User: The site to be bound mixes oily side chains with charged and polar ones, across strands and loops. A binder has to cover the oily ones without stranding the others away from water. The target is the CRISPR-associated endoribonuclease Cas2 from Spirochaetales, possibly just one domain.

Target: MSHWLLIYDISDTKRLRKVAKIANAYGNRVQRSVFEISCSRETIEMIRKRIGLIIEDPDSVAYIPLCQFDYSGIMRFGKSLFDSDYDIDEKHLFL

Starting minibinder: SPSAIRIVVRVLRRVAGRSVEEARRIMEEALREYAAELGEDSPAYVALKILYERIKEREEAEQ

Modelled complex:
């Protein structure tokens, strides 16, 4: 079981609704574009792929691990989760 | 101007590799620094607040 904070900034209303629908199916809304998701590692990767197919250049999406082991590893998890398999350059990364 | 999410990443890079106590101080500073720029209702600011609370919970558990 892994625990995540999903945040996004999506300008287009149609894409926003599509991403929110996915986020709401798997997690609990904390705020308009902020969700808390608890799921398997495989499930979060599937969510990333589905959201990745929806978002476009002006959009930003972040998956922040709420790791119980050591929050000092937050950047390492974030970087590895946003690497080559889902790399939509700067529009998808925390840079 | 940089996106609000890029600010979250920048803050998280500052806490990476730090002790729990140091990370808590960095997060407190970041919350004060970015409150006006991000807006306290923004997704980025809310995300920082949630992370800060998790760090505080971790710090208390380690004591």
């Amino acid at each position: 079981m892994s625990h995540w904070l999903l945040i996004y900034d999506i300008s287009d209303t149609k894409r926003l609704r599509k991403v929110a629908k996915i986020a709401n199916a798997y997690g609990n809304r904390v705020q308009r574009s902020v969700f808390e998701i608890s799921c398997s590692r495989e499930t979060i990767e599937m969510i990333r792929k589905r959201i990745g197919l929806i978002i476009e250049d002006p959009d930003s999406v972040a998956y922040i691990p709420l790791c119980q082991f050591d929050y000092s590893g937050i950047m390492r998890f974030g970087k590895s989760l946003f690497d080559s398999d889902y790399d939509i350059d700067e529009k998808h990364l925390f840079l | 101007s940089p996106s609000a999410i890029r600010i979250v990443v920048r803050v998280l890079r500052r806490v990476a590799g730090r002790s729990v106590e140091e990370a808590r101080r960095i997060m407190e500073e970041a919350l004060r620094e970015y409150a006006a720029e991000l807006g306290e209702d923004s997704p980025a600011y809310v995300a920082l607040k949630i992370l800060y609370e998790r760090i505080k919970e971790r710090e208390e558990a380690e004591q």

Model: All structures and binding effects here come from computational prediction, not laboratory testing. Each candidate mutates the parent sequence, the best binder so far, and replaces it only if predicted to do better.

User: The starting binder has no reliable pose, so its contacts are unknown. Suppose its third helix takes isoleucine in place of Leu51 and tyrosine in place of Arg54. Would that impair recognition?

Model: No, predicted recognition improves greatly, and this becomes the parent sequence. Ile51 rests on target Leu5 and Ile64, and Tyr54 on target Leu66 and Cys67. Together they plausibly anchor the helix on a hydrophobic patch.

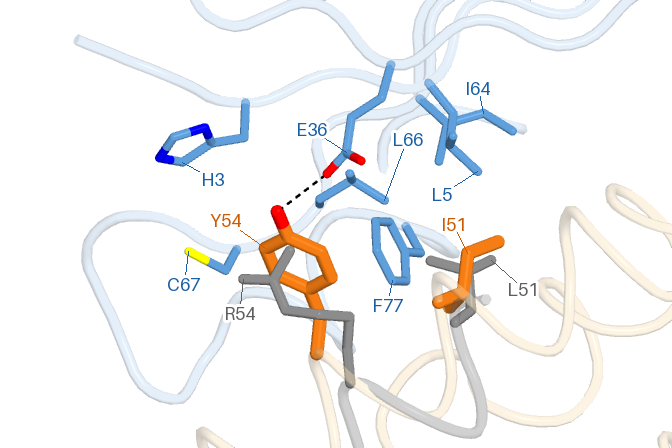
Isoleucine in place of Leu51 and tyrosine in place of Arg54 near target Leu5, Ile64, Leu66 and Cys67, with old side chains gray, new ones orange and target residues blue. Here and below, any dashes link polar atoms that lie close in one sampled model; a bond that most other predictions lack is treated as absent in the text.

User: Take isoleucine in place of Ala23, which has no stable contact from the second helix, and serine in place of Ala47, which meets target Ile7 from the third. Is this a poorer binder?

Model: Yes, it is predicted to be poorer. Ile23 and binder Val20 reach target Tyr71, while Ser47 stays against Ile7. A hydroxyl on that oily surface may cost more than the new packing repays.

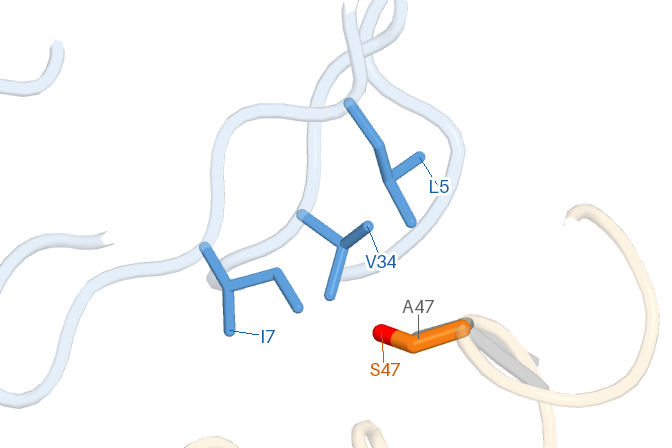
Serine in place of Ala47, with target Leu5, Ile7 and Val34.

User: Next come methionine in place of Leu12, phenylalanine in place of both Arg18 and Val46, and alanine in place of Arg58. On the target, Leu12 meets Phe77, Arg18 grazes Ile74 and Met75, Val46 covers Val30 and Gln31, and Arg58 meets Asp70. Is complex formation favored?

Model: Disfavored, the prediction says. Met12 adds target Ile64 and Leu95, and both phenylalanines find nothing new. Ala58 loses its contact, and binder Ile5 leaves target Val61 and Ala62. No single mutation can be blamed.

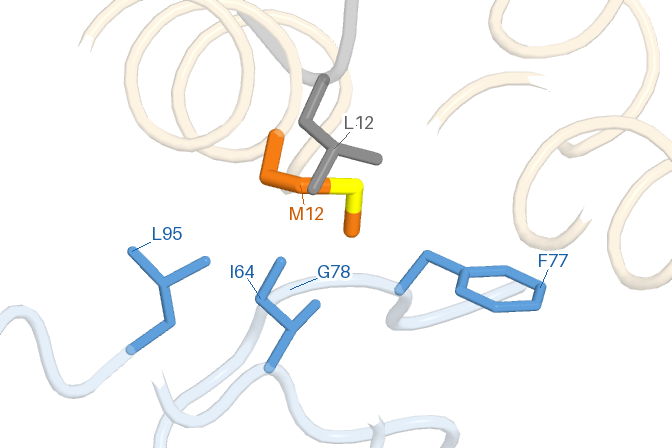
Methionine in place of Leu12, with target Ile64, Phe77 and Leu95.

User: Could lysine in place of the unengaged Ala23, alone, tighten the hold?

Model: No, the modelled hold is much looser. Lys23 only brushes target Phe69 and Asp70, and the binder shifts, losing target Leu81 and Gly78. The long side chain seems poorly accommodated in this parent sequence.

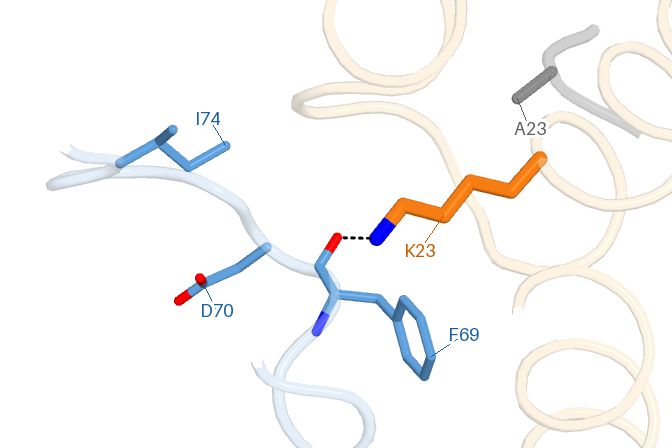
Lysine in place of Ala23, with target Phe69, Asp70 and Ile74.

User: How would binding shift with asparagine in place of Val46, the third-helix residue on target Val30 and Gln31?

Model: It is expected to weaken sharply. Asn46 keeps Gln31 but loses Val30, probably because a polar amide makes a poor cover for a hydrocarbon side chain.

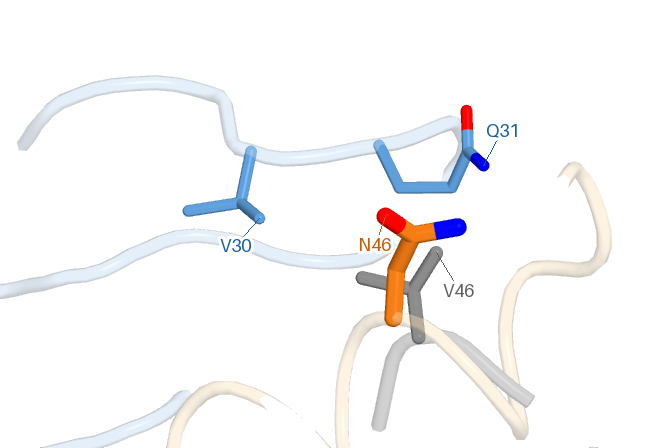
Asparagine in place of Val46, with target Val30 and Gln31.

User: In the first helix, Ile5 lies across target Ile7, Tyr8, Ser60, Val61 and Ala62. Leucine in place of Ile5 would impair recognition: true?

Model: True, and severely, in the prediction. Leu5 retains only Ile7 and Ser60. Leucine has the same size but branches farther from the backbone, so shape is the likely problem.

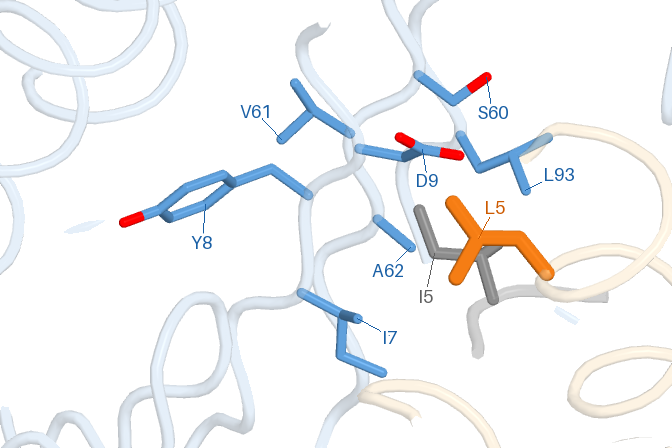
Leucine in place of Ile5, with target Ile7, Tyr8, Ser60, Val61 and Ala62.

User: Does valine in place of that same Ile5 make a poorer binder?

Model: No, a better one by prediction, and it is carried forward. Val5 sits on target Ile7, Tyr8, Asp9 and Ser60, though some contacts elsewhere lapse. Valine shares isoleucine's branch at the beta carbon with less bulk, which apparently suits these strands.

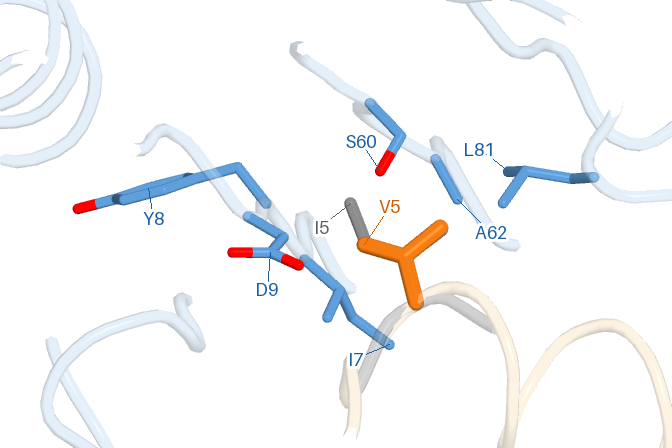
Valine in place of Ile5, with target Ile7, Tyr8, Asp9 and Ser60, the old binder laid onto the new pose.

User: Now alanine in place of Val20, which meets target Phe69, and phenylalanine in place of Ala47, now against target Val34. Favored or disfavored?

Model: Computed complex formation is strongly disfavored. Ala20 loses Phe69, and Phe47 touches Ile7 and Val34, but the binder moves and gives up a backbone hydrogen bond to target Gln31. The ring may be too bulky, or the lost Phe69 contact may matter.

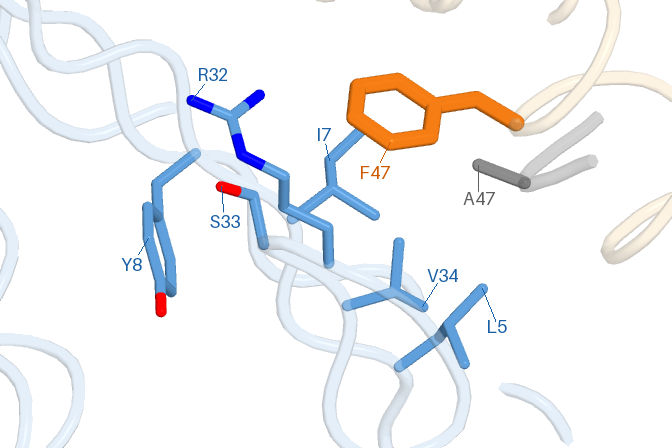
Phenylalanine in place of Ala47, with target Ile7 and Val34.

User: Consider lysine in place of Glu33, which has no lasting contact, and methionine in place of Ile50, which covers target Leu5, Val30 and Leu66. A tighter hold?

Model: No, a looser one is predicted. Lys33 remains unengaged, the pose changes, and Met50 trades Leu66 for target Glu36. A flexible chain may fill this hydrophobic spot less well.

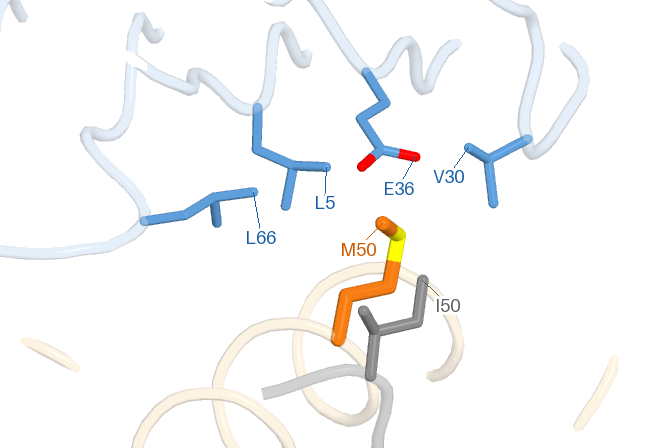
Methionine in place of Ile50, with target Leu5, Val30, Glu36 and Leu66.

User: What about phenylalanine in place of Glu33, with leucine in place of Ile51, which rests on target Leu5 and Ile64?

Model: Predicted binding weakens markedly. Phe33 finds no partner and Leu51 keeps both, but the binder shifts and its Ile50 loses target Leu66. Branching at 51 may position the helix, although both candidates that mutate Glu33 also fare worse.

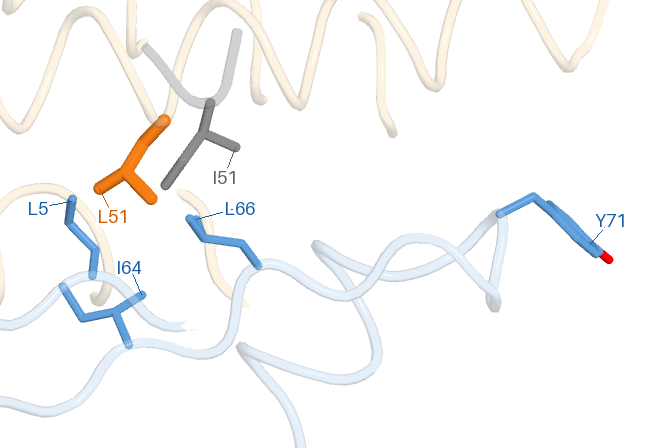
Leucine in place of Ile51, with target Leu5, Ile64 and Leu66.

User: Try leucine in place of Val20, lysine in place of Ala23, and alanine in place of both Pro43 and Arg58. Val20 meets target Phe69, Arg58 now grazes it, Pro43 meets target Gln31, and Ala23 is free. Is recognition impaired?

Model: No, modelled recognition improves, giving a new parent sequence. Ala58 and binder Tyr54 settle on Phe69, and binder Val46 regains target Val30. Leu20, Lys23 and Ala43 touch only lightly. The third helix may seat better. Lys23 is unfavorable alone in an earlier parent, so context evidently matters.

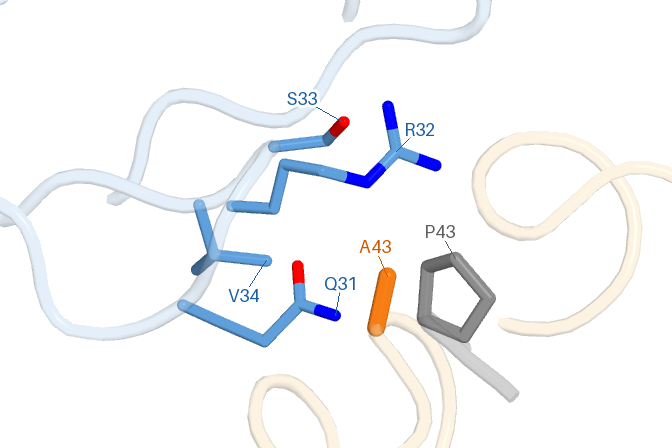
Alanine in place of Pro43, with target Gln31, Ser33 and Val34.

User: Take glutamate in place of Ser3, a loop residue against target Asp9, and threonine in place of Ala43, which skims target Gln31, Ser33 and Val34. A poorer binder?

Model: Yes, poorer in the model. Thr43 hydrogen-bonds to Gln31, but binder Val46 loses target Val30, and Glu3 hardly reaches Asp9. Repulsion between the two carboxylates may contribute.

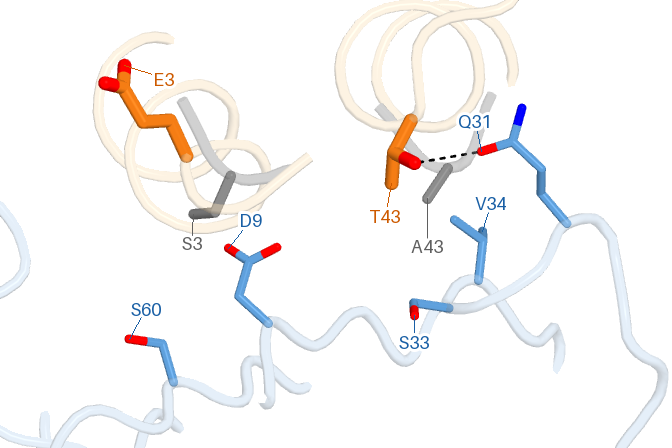
Threonine in place of Ala43 and glutamate in place of Ser3, with target Asp9, Gln31 and Val34.

User: Next, glutamate in place of Arg13, which hydrogen-bonds to target Tyr86 from the first helix, and arginine in place of Ala16, a free loop residue. Is the complex favored?

Model: Favored, as computed, and both mutations are kept. In a shifted pose, Glu13 has no stable partner, while Arg16 hydrogen-bonds to the backbone of target Asp70 and Tyr71. Binder Leu12 and Val15 close onto Tyr71. Arginine's reach and hydrogen-bond donors plausibly suit this loop.

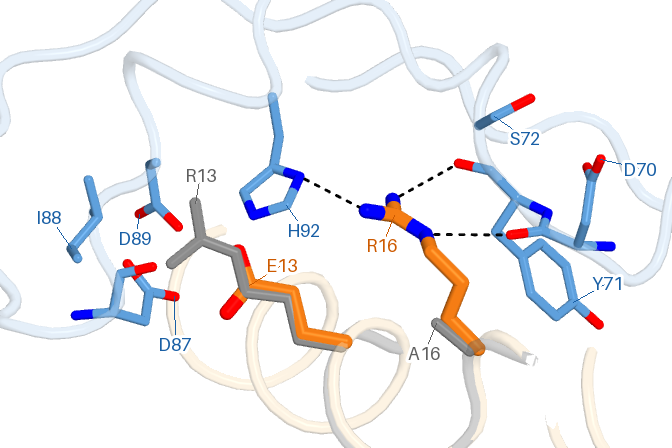
Glutamate in place of Arg13 and arginine in place of Ala16, with target Asp70 and Tyr71, the old binder laid onto the new pose.

User: Could tyrosine in place of that partnerless Glu13 tighten the hold?

Model: No, the predicted hold loosens. Tyr13 just grazes target Asp85, with which binder Arg16 now forms a salt bridge. Binder Leu12 and Val15 leave target Tyr71, and the new charge pair apparently cannot replace that packing.

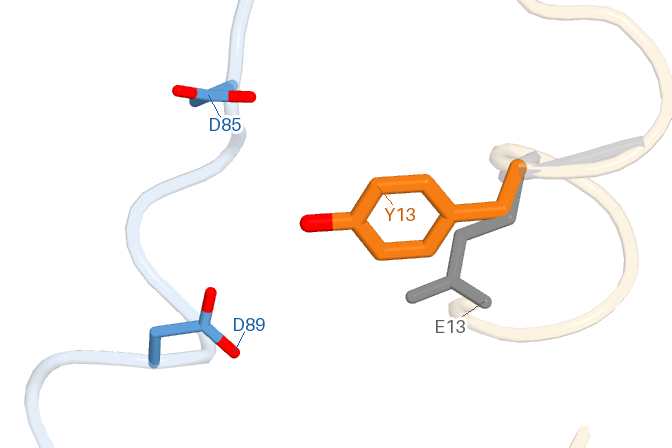
Tyrosine in place of Glu13, with target Asp85 and Asp89, the old binder laid onto the new pose.

User: How does binding respond to phenylalanine in place of Arg16, bonded to the target's loop backbone, and aspartate in place of Ala58, on target Phe69?

Model: It is predicted to weaken greatly. Phe16 merely brushes target Ser72, Asp58 slips off Phe69, and binder Lys23 and Ile55 lose that ring too. Phenylalanine cannot donate arginine's hydrogen bonds, and a carboxylate probably suits Phe69 badly.

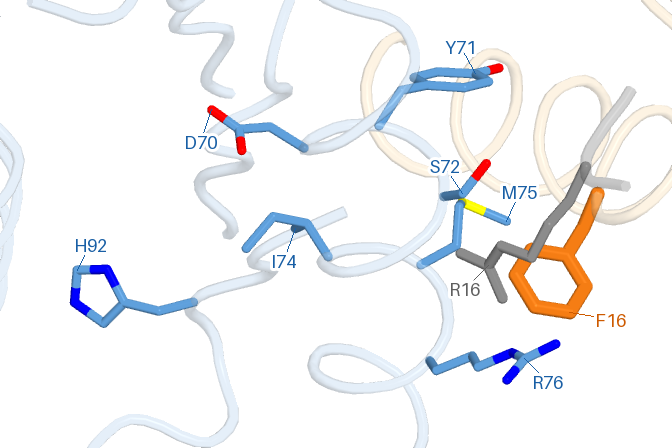
Phenylalanine in place of Arg16, with target Asp70, Tyr71 and Ser72.

User: Consider glutamate in place of Ser3, tryptophan in place of Leu12, and leucine in place of both Glu13 and Ala43. Ser3 hydrogen-bonds to target Asp9, Leu12 covers target Ile64, Tyr71 and Ile74, Glu13 is free, and Ala43 skims the strands. This impairs recognition: true?

Model: True, with a large predicted loss. Both leucines gain packing, but Trp12 abandons Tyr71 and Ile74, Glu3 loses Asp9, and the binder's backbone bonds to Asp9 break. Added bulk may displace the first helix.

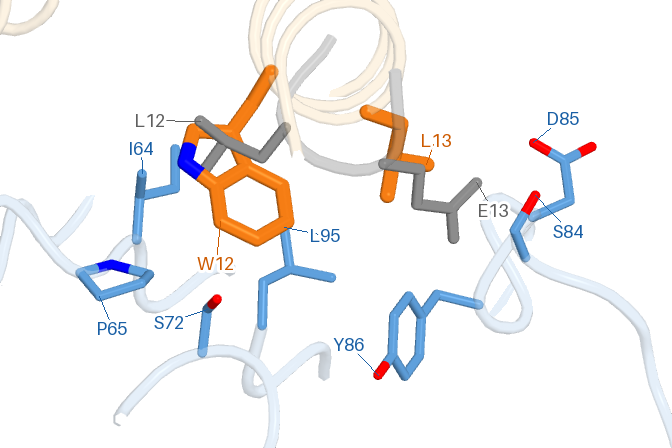
Tryptophan in place of Leu12 and leucine in place of Glu13, with target Ile64, Pro65, Tyr86 and Leu95.

User: Take methionine in place of Arg6, which grazes target Arg76, and asparagine in place of Tyr54, which lies on target Leu66 and Cys67 and hydrogen-bonds to target Glu36. Is this candidate poorer?

Model: Yes, by prediction. Met6 has no stable contact, and Asn54 touches Leu66 and Phe69 but loses Glu36 and Cys67. Asparagine is probably too short to do both of tyrosine's jobs.

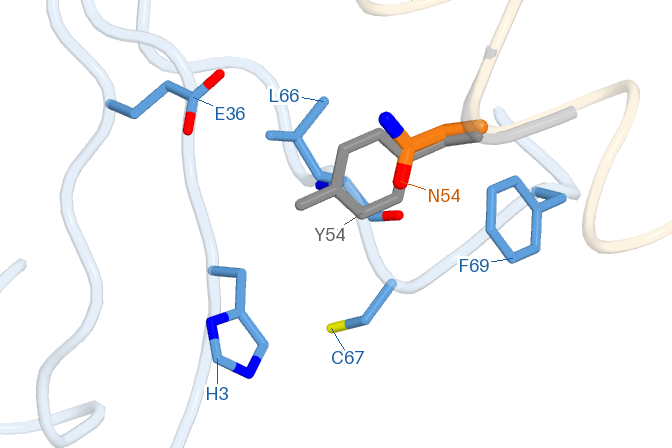
Asparagine in place of Tyr54, with target Glu36, Leu66, Cys67 and Phe69.

User: Is the complex favored by glutamate in place of Ala47, against target Val34, and leucine in place of Ile55, against target Phe69?

Model: It is heavily disfavored in the prediction, with no dependable pose left to inspect. Burying a charge on the hydrophobic strands is a plausible cause, though Leu55 may contribute.

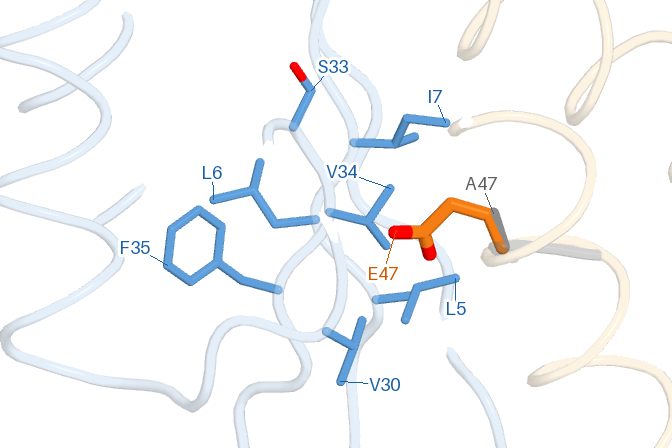
Glutamate in place of Ala47, with target Leu5, Ile7 and Val34, the candidate laid onto the parent's pose.

User: Lys23 now packs against target Phe69 and hydrogen-bonds to its backbone, while Val46 covers target Val30 and Gln31. Could alanine in place of Lys23 and serine in place of Val46 tighten the hold?

Model: No, the expected hold is far looser. Ala23 loses Phe69, Ser46 hydrogen-bonds to Gln31 but leaves Val30, and the binder shifts. As with asparagine, a polar side chain at 46 seems a poor trade.

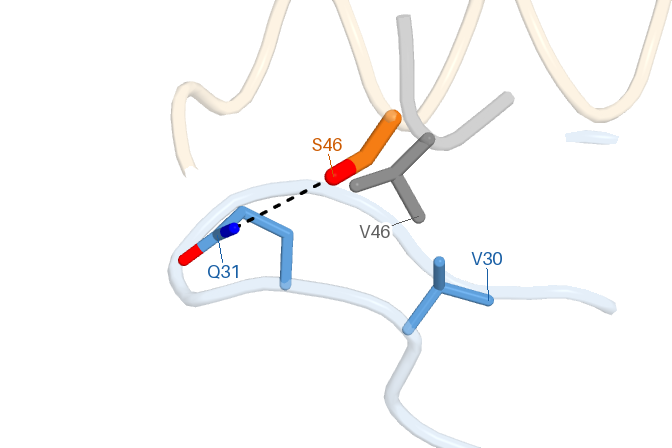
Serine in place of Val46, with target Val30 and Gln31.

User: Which design is best overall, and what does this target want?

Model: The candidate that introduces Glu13 and Arg16 is best, with a confidently modelled interface and far better predicted binding than the start.

Its sequence: SPSAVRIVVRVLERVRGRSLEEKRRIMEEALREYAAELGEDSAAYVALKIIYEYIKEAEEAEQ

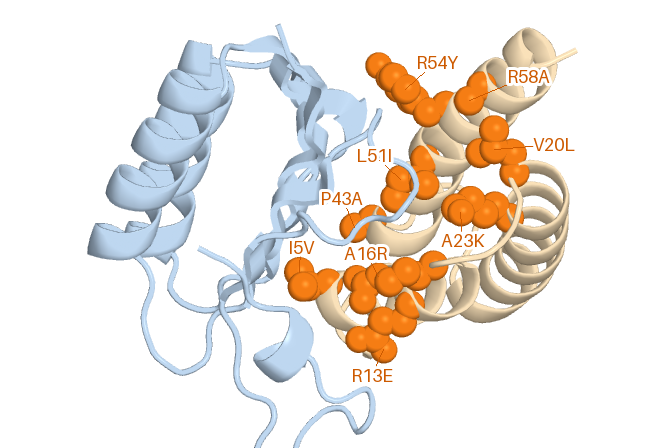
The whole final complex, with the target pale blue, the binder pale orange and side chains that differ from the start as orange spheres.

The predictions favor a hydrophobic third helix: Val46, Ile50 and Ile51 over target Leu5, Val30, Ile64 and Leu66, a small Ala47 against target Val34, and Tyr54 combining packing with a bond to target Glu36. They also favor a compact, beta-branched side chain at binder position 5, where the backbone bonds to target Asp9.

On the target's loop, Phe69 is covered by binder Leu20, Lys23, Ile55 and Ala58, and Tyr71 by binder Leu12 and Val15, while the long donors Arg16 and Lys23 bond to the backbone.

The clearest things to avoid, by these predictions, are leucine at binder position 5, a polar residue at 46 and tyrosine at 13. Bulk or polarity at 47, tryptophan at 12 and acids at 3 or 58 also look unfavorable, though each appears only alongside other mutations.